# Editing a nanobody against a Fic-like C-terminal domain

The surface this nanobody covered ran from the end of a helix across short strands and their neighbouring loops, mixing hydrophobic side chains with polar and acidic ones. It belonged to a Eubacteriales protein, the filamentation induced by cAMP protein Fic-like C-terminal domain-containing protein. All structures and binding effects here were predicted by computer, not observed in experiments.

Target sequence: MLSQIDKSLDDISIQVSESDAYISEAIKKLLEVMEYDIPYTSKILMEKLGLKSKEGFRRNYLRPAIDMNLICMTIPDKPNSRNQRYVKV

Starting nanobody: QVQLVESGGGLVQAGGSLRLSCAVSGRTRGILATGWFRQAPGKEREFVAGIYRYDGSTYVADSAKGRFTISRDNAKNSVYLQMDSLKPEDTALYYCAAKRPSSRYSSNVWGDMNYWGQGTQVTVSS

A model of the two together, with the target as the first chain:
């Protein structure tokens, strides 16, 4: 049963290199601007982080934090909804 | 880490109403959705109604549409199922369940719940 650790890591996206830092500085900064249980738009989060690129924000901040279950979508069955918000968990 | 306690079940005549409550406690941050399920003797457990915690969107199974309403009170960490026009076929053990977020998109949020209550019995007599 070589996969017990792998099964534990499925929730944190084990396709990422296992030797990489567990939480990036980008993710740490994102978590610092969010309060628990408060939904935020992408626009507000980008403003708090001083970011201008939507794709850069999604790639380096948002998607990794969601993949690690550190934040979550409020409407996960409609990921592209204009009403989508993100909550620190 | 999350506890769900159902209440409000009981015996009621057909055509009557009941209101079920689900109190959610423990580590409630990150609970994405809460739902009601039911299981009659000899039958598989089935989805009844669900509500997303943050935006309040609701989903109701076809068998309950127009008769059951799900609602929430986030300040009390509680979810409610108002059941009207009850029928004998609504007789079942009703469970509250909660879903944590997943890193993956899921088209079947209600098929993979993480926490379950002990259930509350609803019995509808003829």

Numbering runs sequentially along each chain, and residues are the binder's unless attributed to the target. Each round edited the best design so far, called the reference.

## Round 1: glycine 30 to arginine, serine 102 to threonine, serine 103 to asparagine

In CDR3, Ser103 rested against target Asp67 and made a backbone hydrogen bond to target Asn69, which Ser102 grazed. Gly30, in CDR1, had no steady partner.

The variant ranked lower. It could not be placed reliably on the target, leaving the cause unclear.

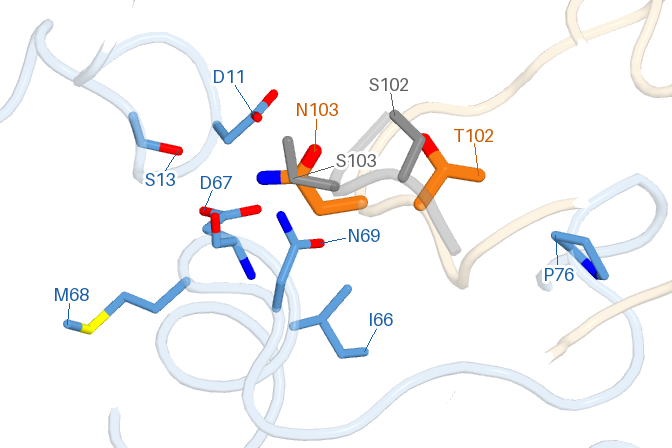
Serine 103 to asparagine and serine 102 to threonine near target Asp67 and Asn69, overlaid on the earlier pose, with old side chains gray, new ones orange and target residues blue. Each close-up shows one of several predicted models, with close polar atoms joined by dashes; only those that persist from model to model count as bonds in the text.

## Round 2: tyrosine 54 to asparagine, tyrosine 59 to tryptophan, tyrosine 105 to glutamate

In CDR2, Tyr54 hydrogen-bonded to target Asp37 and lay against the target's Thr74 and Val87, while Tyr59 hydrogen-bonded to target Asp77. CDR3's Tyr105 skimmed the target's Pro76, Asp77 and Pro79.

The modelled interaction got much weaker, with no dependable pose. Lost aromatic packing and a negative charge near target Asp77 may both have contributed.

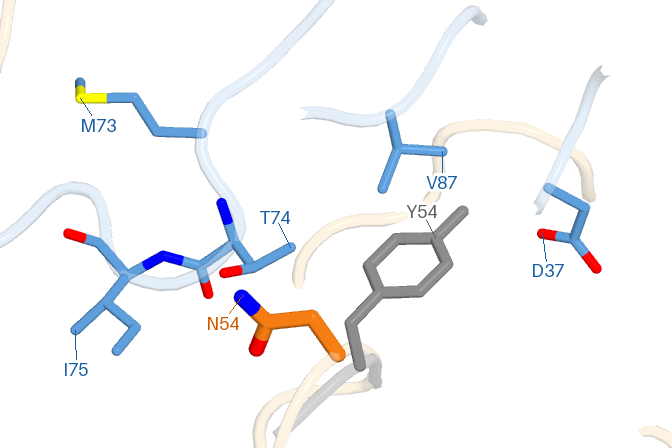
Tyrosine 54 to asparagine, overlaid near target Asp37, Thr74 and Val87.

## Round 3: aspartate 55 to glutamate, serine 102 to tyrosine, arginine 104 to tyrosine

Asp55 leaned on target Ile75, Ser102 brushed target Asn69, and Arg104 had no lasting contact.

Predicted binding was about the same, so the reference stayed. Glu55 kept the old contact, Tyr104 reached the target's Arg63, Ile66 and Met73, and Arg29 gained target Val89. Covering more surface brought no evident benefit.

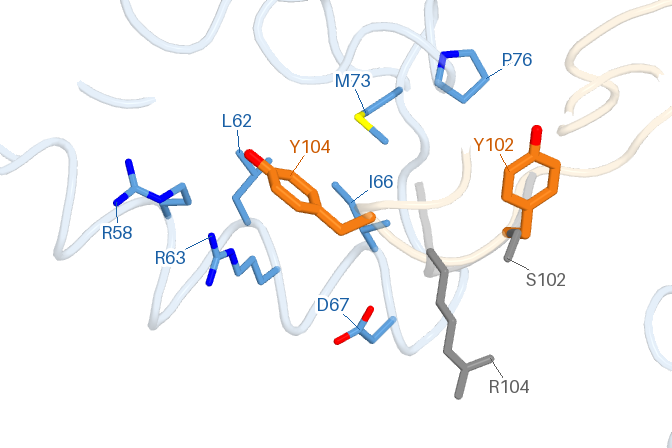
Arginine 104 and serine 102 to tyrosine, near target Arg63, Ile66 and Met73.

## Round 4: arginine 29 to tyrosine, tyrosine 52 to alanine, arginine 53 to asparagine

Arg29 lay against target Tyr36, and Arg53 formed a salt bridge with target Asp37. Tyr52 covered the target's Pro76 and Asp77, hydrogen-bonding to the latter.

These edits were predicted to impair binding severely. No reliable pose emerged, perhaps because several contacting side chains went at once.

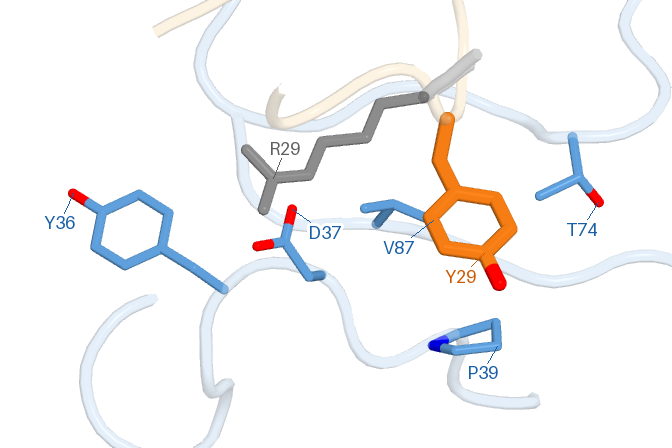
Arginine 29 to tyrosine, near target Tyr36 and Asp37.

## Round 5: serine 103 to leucine, arginine 104 to lysine, tyrosine 105 to glutamine, valine 109 to phenylalanine

Ser103 met the target's Asp67 and Asn69, and Val109 met target Pro76. Tyr105 made only glancing contacts, and Arg104 no steady ones.

The ranking hardly moved, and the edits were dropped. In a shifted pose, Leu103 lay against target Asn69 and Phe109 against the target's Pro76 and Asp77. Leu32 and Tyr52 lost some packing, possibly offsetting any gain.

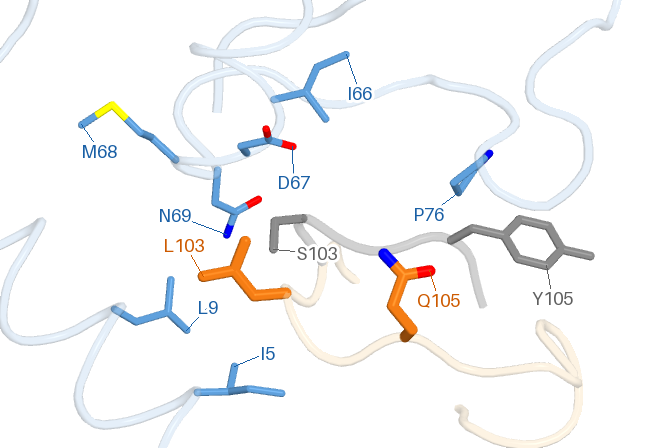
Serine 103 to leucine and tyrosine 105 to glutamine, near target Asn69 and Pro76.

## Round 6: serine 57 to threonine, serine 102 to glycine, tyrosine 105 to phenylalanine

Ser57, in CDR2, had no regular partner. Ser102 only brushed target Asn69, and Tyr105 the loop around target Asp77.

This design ranked higher and became the reference. Neither Thr57 nor Phe105 held a contact, Gly102 still grazed target Asn69, and Ser103 lost its hydrogen bond, so the contacts did not explain the gain.

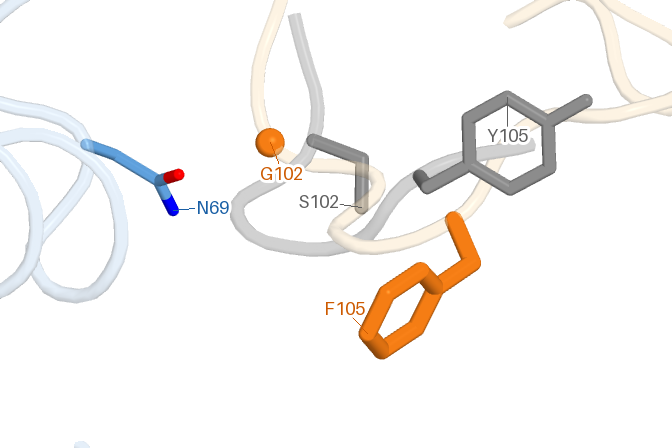
Tyrosine 105 to phenylalanine and serine 102 to glycine, with target Asn69.

## Round 7: arginine 27 to glutamate, arginine 29 to leucine, tyrosine 52 to phenylalanine, proline 101 to glutamate

Arg29 rested on the target's Tyr36 and Val89, with Arg27 grazing the latter. Tyr52 spanned target Ile75 through Asp77, hydrogen-bonding to the aspartate, and Pro101 sat on target Cys72.

Predicted binding fell sharply, and the pose became uncertain. Removing arginines and adding glutamates may have suited this aspartate-bearing surface poorly.

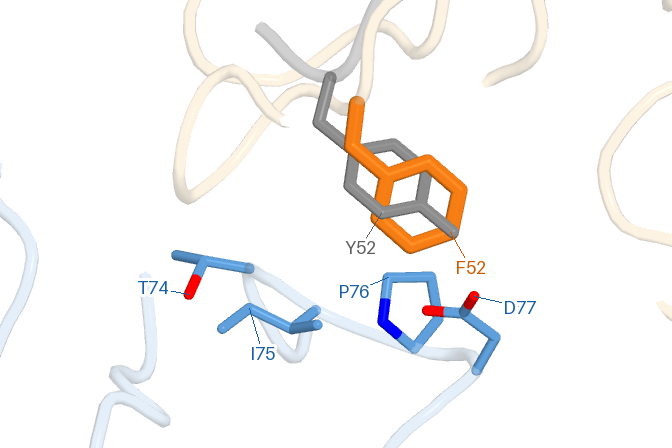
Tyrosine 52 to phenylalanine, overlaid near target Pro76 and Asp77.

## Round 8: threonine 34 to asparagine, glycine 102 to serine, arginine 104 to lysine, serine 106 to glycine

Gly102 lightly touched target Asn69, as Ser106 did target Asp77. Thr34 and Arg104 had no steady partners.

The modelled interaction got weaker. Ser103 recovered its original contacts, while Tyr54 lost packing against target Asp37. Together with round 6, this hinted that glycine suited position 102, though neither round isolated it.

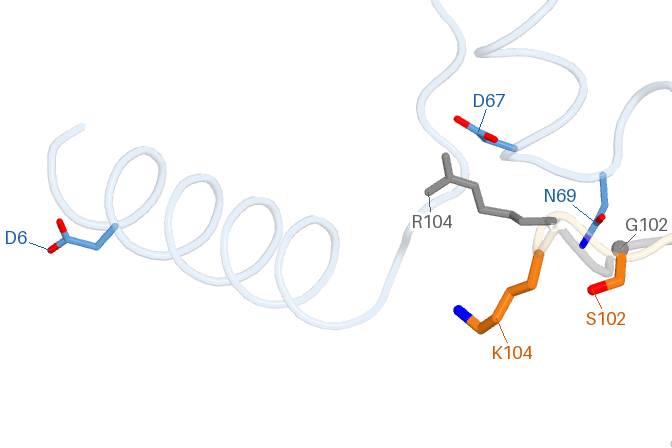
Glycine 102 to serine and arginine 104 to lysine, near target Asp67 and Asn69.

## Round 9: alanine 33 to valine, arginine 104 to lysine, serine 106 to tyrosine, asparagine 108 to aspartate

Of these residues, only Ser106 reached the target, just grazing its Asp77.

The combination ranked lower. Tyr106 made only slight contact despite its size, the pose shifted, and Tyr59 lost its hydrogen bond to target Asp77. Added bulk may have nudged the loops aside.

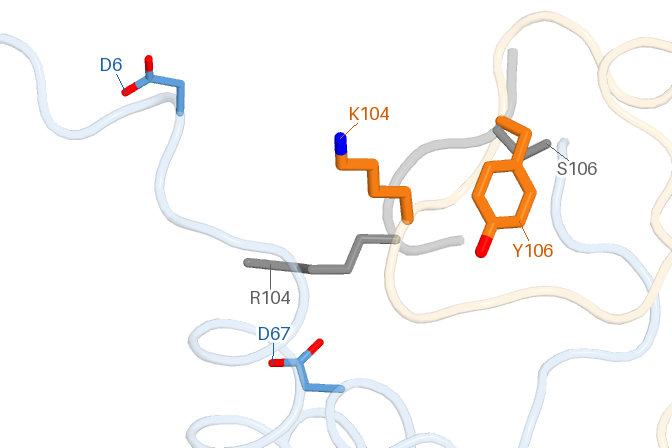
Serine 106 to tyrosine and arginine 104 to lysine, with target Asp6 and Asp67.

## Round 10: tyrosines 52 and 59 to methionine, glycine 102 to arginine, arginine 104 to asparagine

Both tyrosines hydrogen-bonded to target Asp77. Gly102 skimmed target Asn69, and Arg104 remained unengaged.

The edits were predicted to impair binding. The binder moved, Met52 merely brushed target Thr74, Met59 found no partner, and Asp55 left target Ile75. Methionine lacks tyrosine's ring and hydroxyl, which probably loosened CDR2's hold.

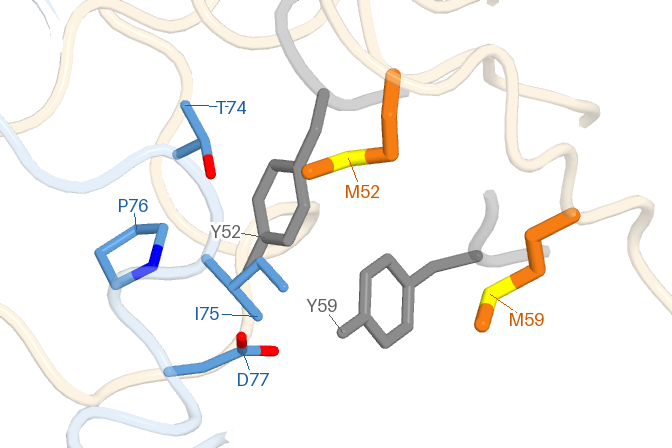
Tyrosines 52 and 59 to methionine, near target Thr74 through Asp77.

## Round 11: aspartate 55 to threonine, serine 103 to alanine, serine 106 to isoleucine

Asp55 rested on target Ile75 and Ser106 grazed target Asp77, while Ser103 had no steady contact in this reference.

The result was roughly a tie, leaving the reference unchanged. Thr55 settled on target Thr74 and Phe105 on target Pro79, perhaps balancing the loss of Tyr59's hydrogen bond. Ala103 and Ile106 made only light contact.

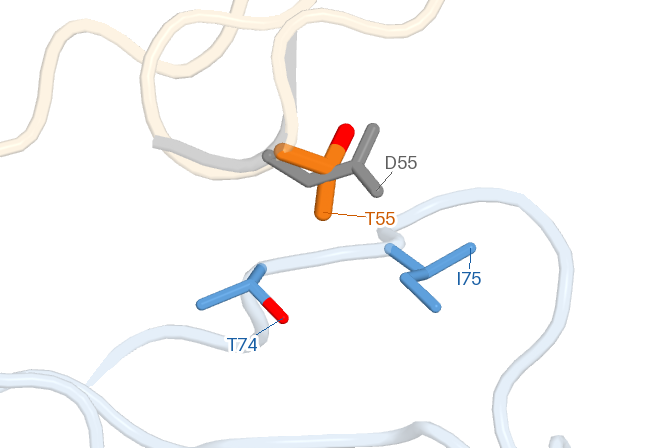
Aspartate 55 to threonine, beside target Thr74 and Ile75.

## Round 12: lysine 99 to glycine, serine 103 to glycine, serine 106 to isoleucine

These CDR3 residues offered little beyond Ser106's faint touch on target Asp77.

The modelled interaction got much stronger, and all three edits were carried forward. Gly103 made a backbone hydrogen bond to target Asn69, and Ile106 bonded backbone to backbone with target Pro76. Phe105 settled against the target's Asp77 and Pro79, and Val109 against its Pro76, although Pro101 left target Cys72.

Glycine permits backbone angles that other residues resist, so the loop may have fitted more closely. Ile106 had appeared in round 11 without a gain, suggesting that its neighbours mattered.

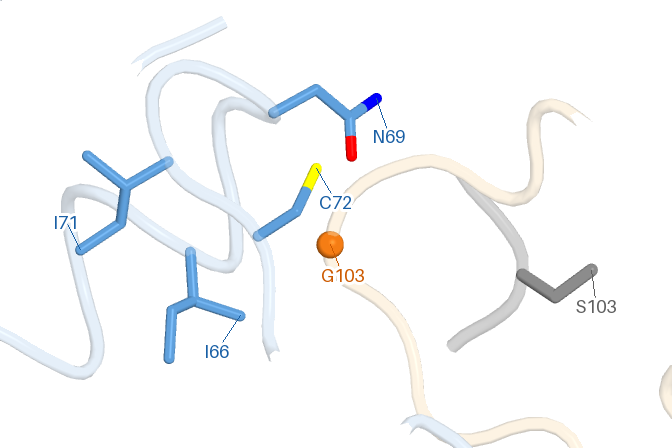
Serine 103 to glycine, near target Ile66, Asn69 and Cys72.

## Round 13: leucine 32 to serine, aspartate 55 to threonine, asparagine 114 to aspartate

CDR1's Leu32 now lay on target Cys72, and Asp55 on target Ile75. Asn114, in CDR3, had no steady contact.

The variant ranked far lower. Ser32 scarcely reached target Cys72, and Thr55 moved to target Thr74. Despite some new CDR3 packing, Gly103 lost its hydrogen bond and Phe105 left target Asp77, so the damage may have been partly indirect.

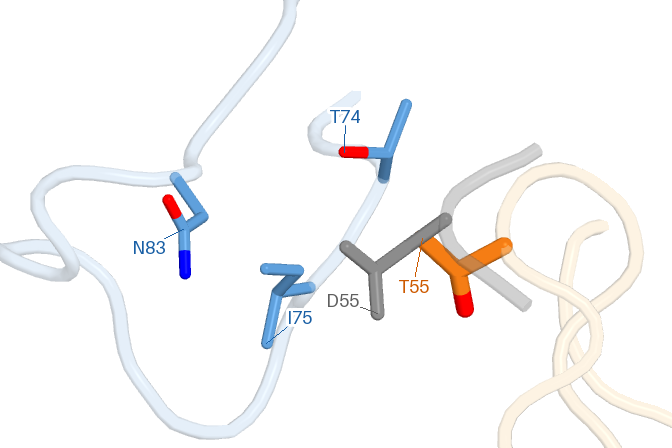
Aspartate 55 to threonine, near target Thr74, Ile75 and Asn83.

## Round 14: tyrosine 54 to proline, aspartate 55 to threonine, glycine 103 to alanine

Tyr54 engaged the target's Asp37, Thr74 and Val87, Asp55 touched its Ile75, and Gly103 hydrogen-bonded to its Asn69.

Binding was predicted to suffer badly, and no trustworthy pose remained. Even alanine's methyl group might have hindered the new CDR3 fit, but the CDR2 edits could also have contributed.

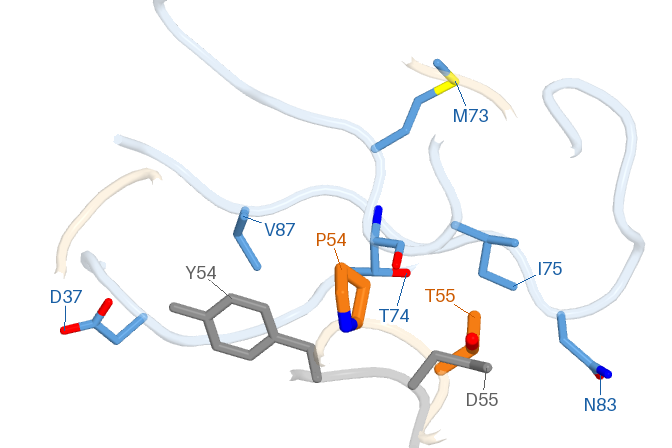
Tyrosine 54 to proline and aspartate 55 to threonine, overlaid near target Asp37, Thr74 and Ile75.

## Round 15: tyrosine 52 to serine, tyrosine 54 to proline, glycine 103 to serine

The old residues hydrogen-bonded to the target's Asp77, Asp37 and Asn69, respectively.

A much weaker modelled interaction followed, without a settled pose. Removing both rings while restricting CDR3 plausibly disturbed two parts of the interface together.

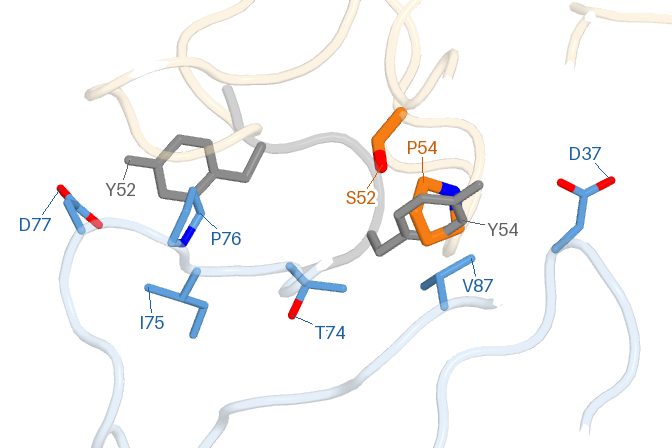
Tyrosine 54 to proline and tyrosine 52 to serine, near target Asp37 and Asp77.

## Round 16: glycine 103 to arginine, arginine 104 to serine, serine 107 to proline

Gly103 hydrogen-bonded to target Asn69. Arg104 skimmed the target's Asn69, Met73 and Pro76, and Ser107 its Asp77.

This set ranked far below the reference. Pro107 lay against target Pro76, but the backbone hydrogen bonds at positions 103 and 106 disappeared, and Phe105 left target Asp77. A stiffer loop probably could not hold the same shape.

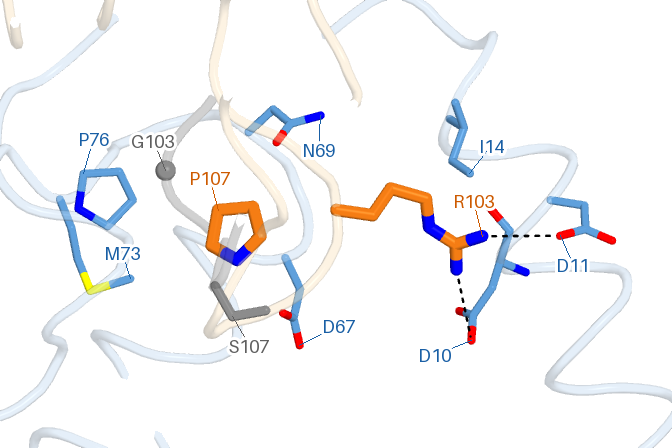
Glycine 103 to arginine and serine 107 to proline, near target Asn69 and Pro76.

## Round 17: glycine 30 to phenylalanine, aspartate 55 to leucine, phenylalanine 105 to lysine

Gly30 grazed target Val89, Asp55 met target Ile75, and Phe105 covered the target's Asp77 and Pro79.

The edits were predicted to impair binding greatly, and the binder's placement was unresolved. Lysine may have replaced the ring poorly against proline, or bulk at position 30 may have distorted CDR1.

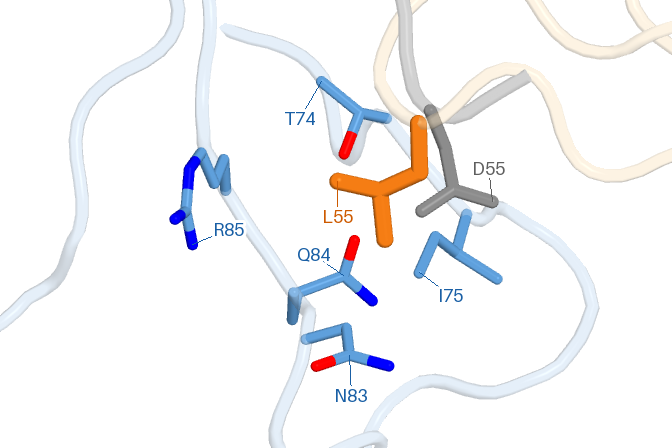
Aspartate 55 to leucine, overlaid near target Thr74 and Ile75.

## Round 18: leucine 32 to serine, tyrosine 54 to proline, aspartate 55 to threonine, glycine 56 to aspartate

Leu32 sat on target Cys72, Tyr54 on the target's Asp37, Thr74 and Val87, and Asp55 on target Ile75. Gly56 had no steady partner.

The modelled interaction got stronger, making this the reference. In a shifted pose, Pro54 rested on the target's Cys72 and Val87, Thr55 met target Thr74, and Ser32 made only light contacts. Tyr52 traded its hydrogen bond with target Asp77 for one to the backbone of target Met73. Arg53 gained a salt bridge to target Asp37 and packing on target Val89.

Proline's compact ring plausibly suited the hydrophobic strand residues. Yet Ser32, Pro54 and Thr55 had all appeared in much lower-ranked variants, and the newcomer, Asp56, made no steady contact. The benefit seemed to depend on the combination.

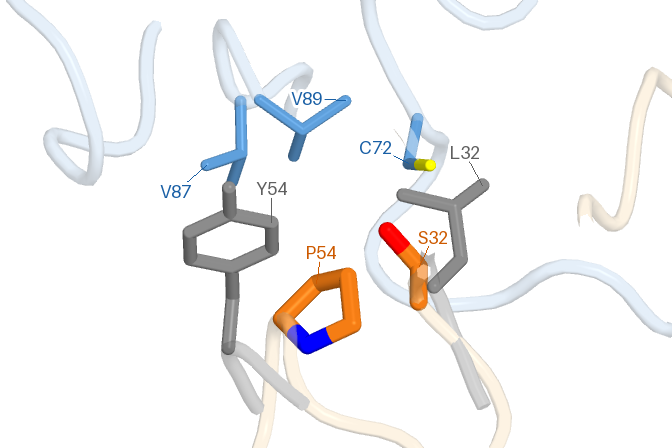
Tyrosine 54 to proline and leucine 32 to serine, near target Cys72, Val87 and Val89.

## Round 19: glycine 26 to aspartate, arginine 53 to asparagine, arginine 100 to tyrosine, phenylalanine 105 to tyrosine

Arg53 engaged the target's Asp37 and Val89, Arg100 its Asn69, and Phe105 its Asp77 and Pro79. Gly26, in CDR1, had no lasting contact.

Predicted binding was essentially unchanged, and the reference stood. Both tyrosines preserved the earlier packing, while Asn53 lost contact, suggesting that the salt bridge was dispensable in this setting.

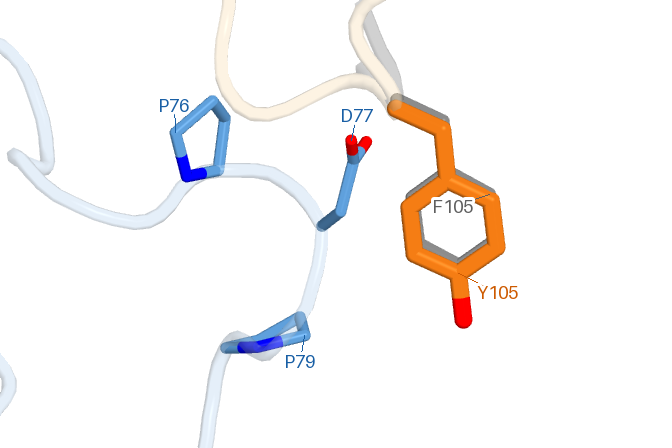
Phenylalanine 105 to tyrosine, beside target Pro76, Asp77 and Pro79.

## The final design and what the target wanted

The best design came from round 18. It combined the edits of rounds 6, 12 and 18, ranked far above the start, and had a confidently predicted interface.

Final nanobody: QVQLVESGGGLVQAGGSLRLSCAVSGRTRGISATGWFRQAPGKEREFVAGIYRPTDTTYVADSAKGRFTISRDNAKNSVYLQMDSLKPEDTALYYCAAGRPGGRFISNVWGDMNYWGQGTQVTVSS

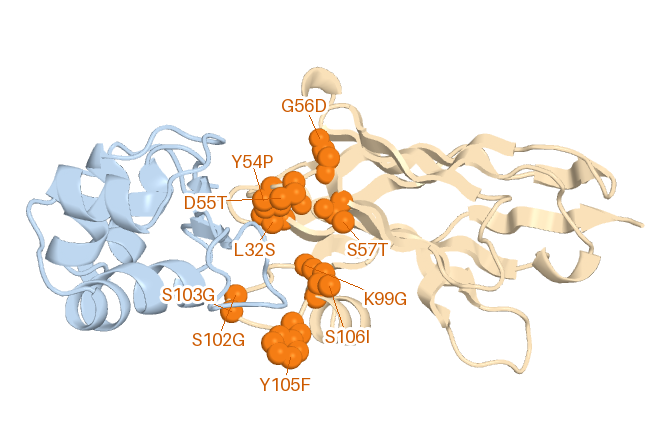
The final complex, with the target pale blue, the binder pale orange and side chains that differ from the start as orange spheres.

The predictions favored a glycine-rich CDR3 that bonded through its backbone. In the final model, Gly102 made such a hydrogen bond to target Asn69, which Arg100 also touched, and Ile106 made one to target Asp77. Once Gly103 was present, every variant replacing it ranked far lower, though always with other edits. Position 105 suited an aromatic ring, phenylalanine or tyrosine, against the target's Asp77 and Pro79.

In CDR2, the predictions favored Tyr52, with its ring on target Pro76 and a hydrogen bond to the backbone of target Met73. Compact Pro54 and Thr55 covered the target's Cys72, Val87 and Thr74, but improved the ranking only alongside Ser32 and Asp56. The long side chain of Arg29 covered the target's Tyr36 and Val89, whereas Arg53 appeared replaceable.

The combinations to avoid, by these predictions, replaced Tyr52 or Arg29, put a charge at position 105, enlarged Gly30, or took glycine away from positions 102 and 103.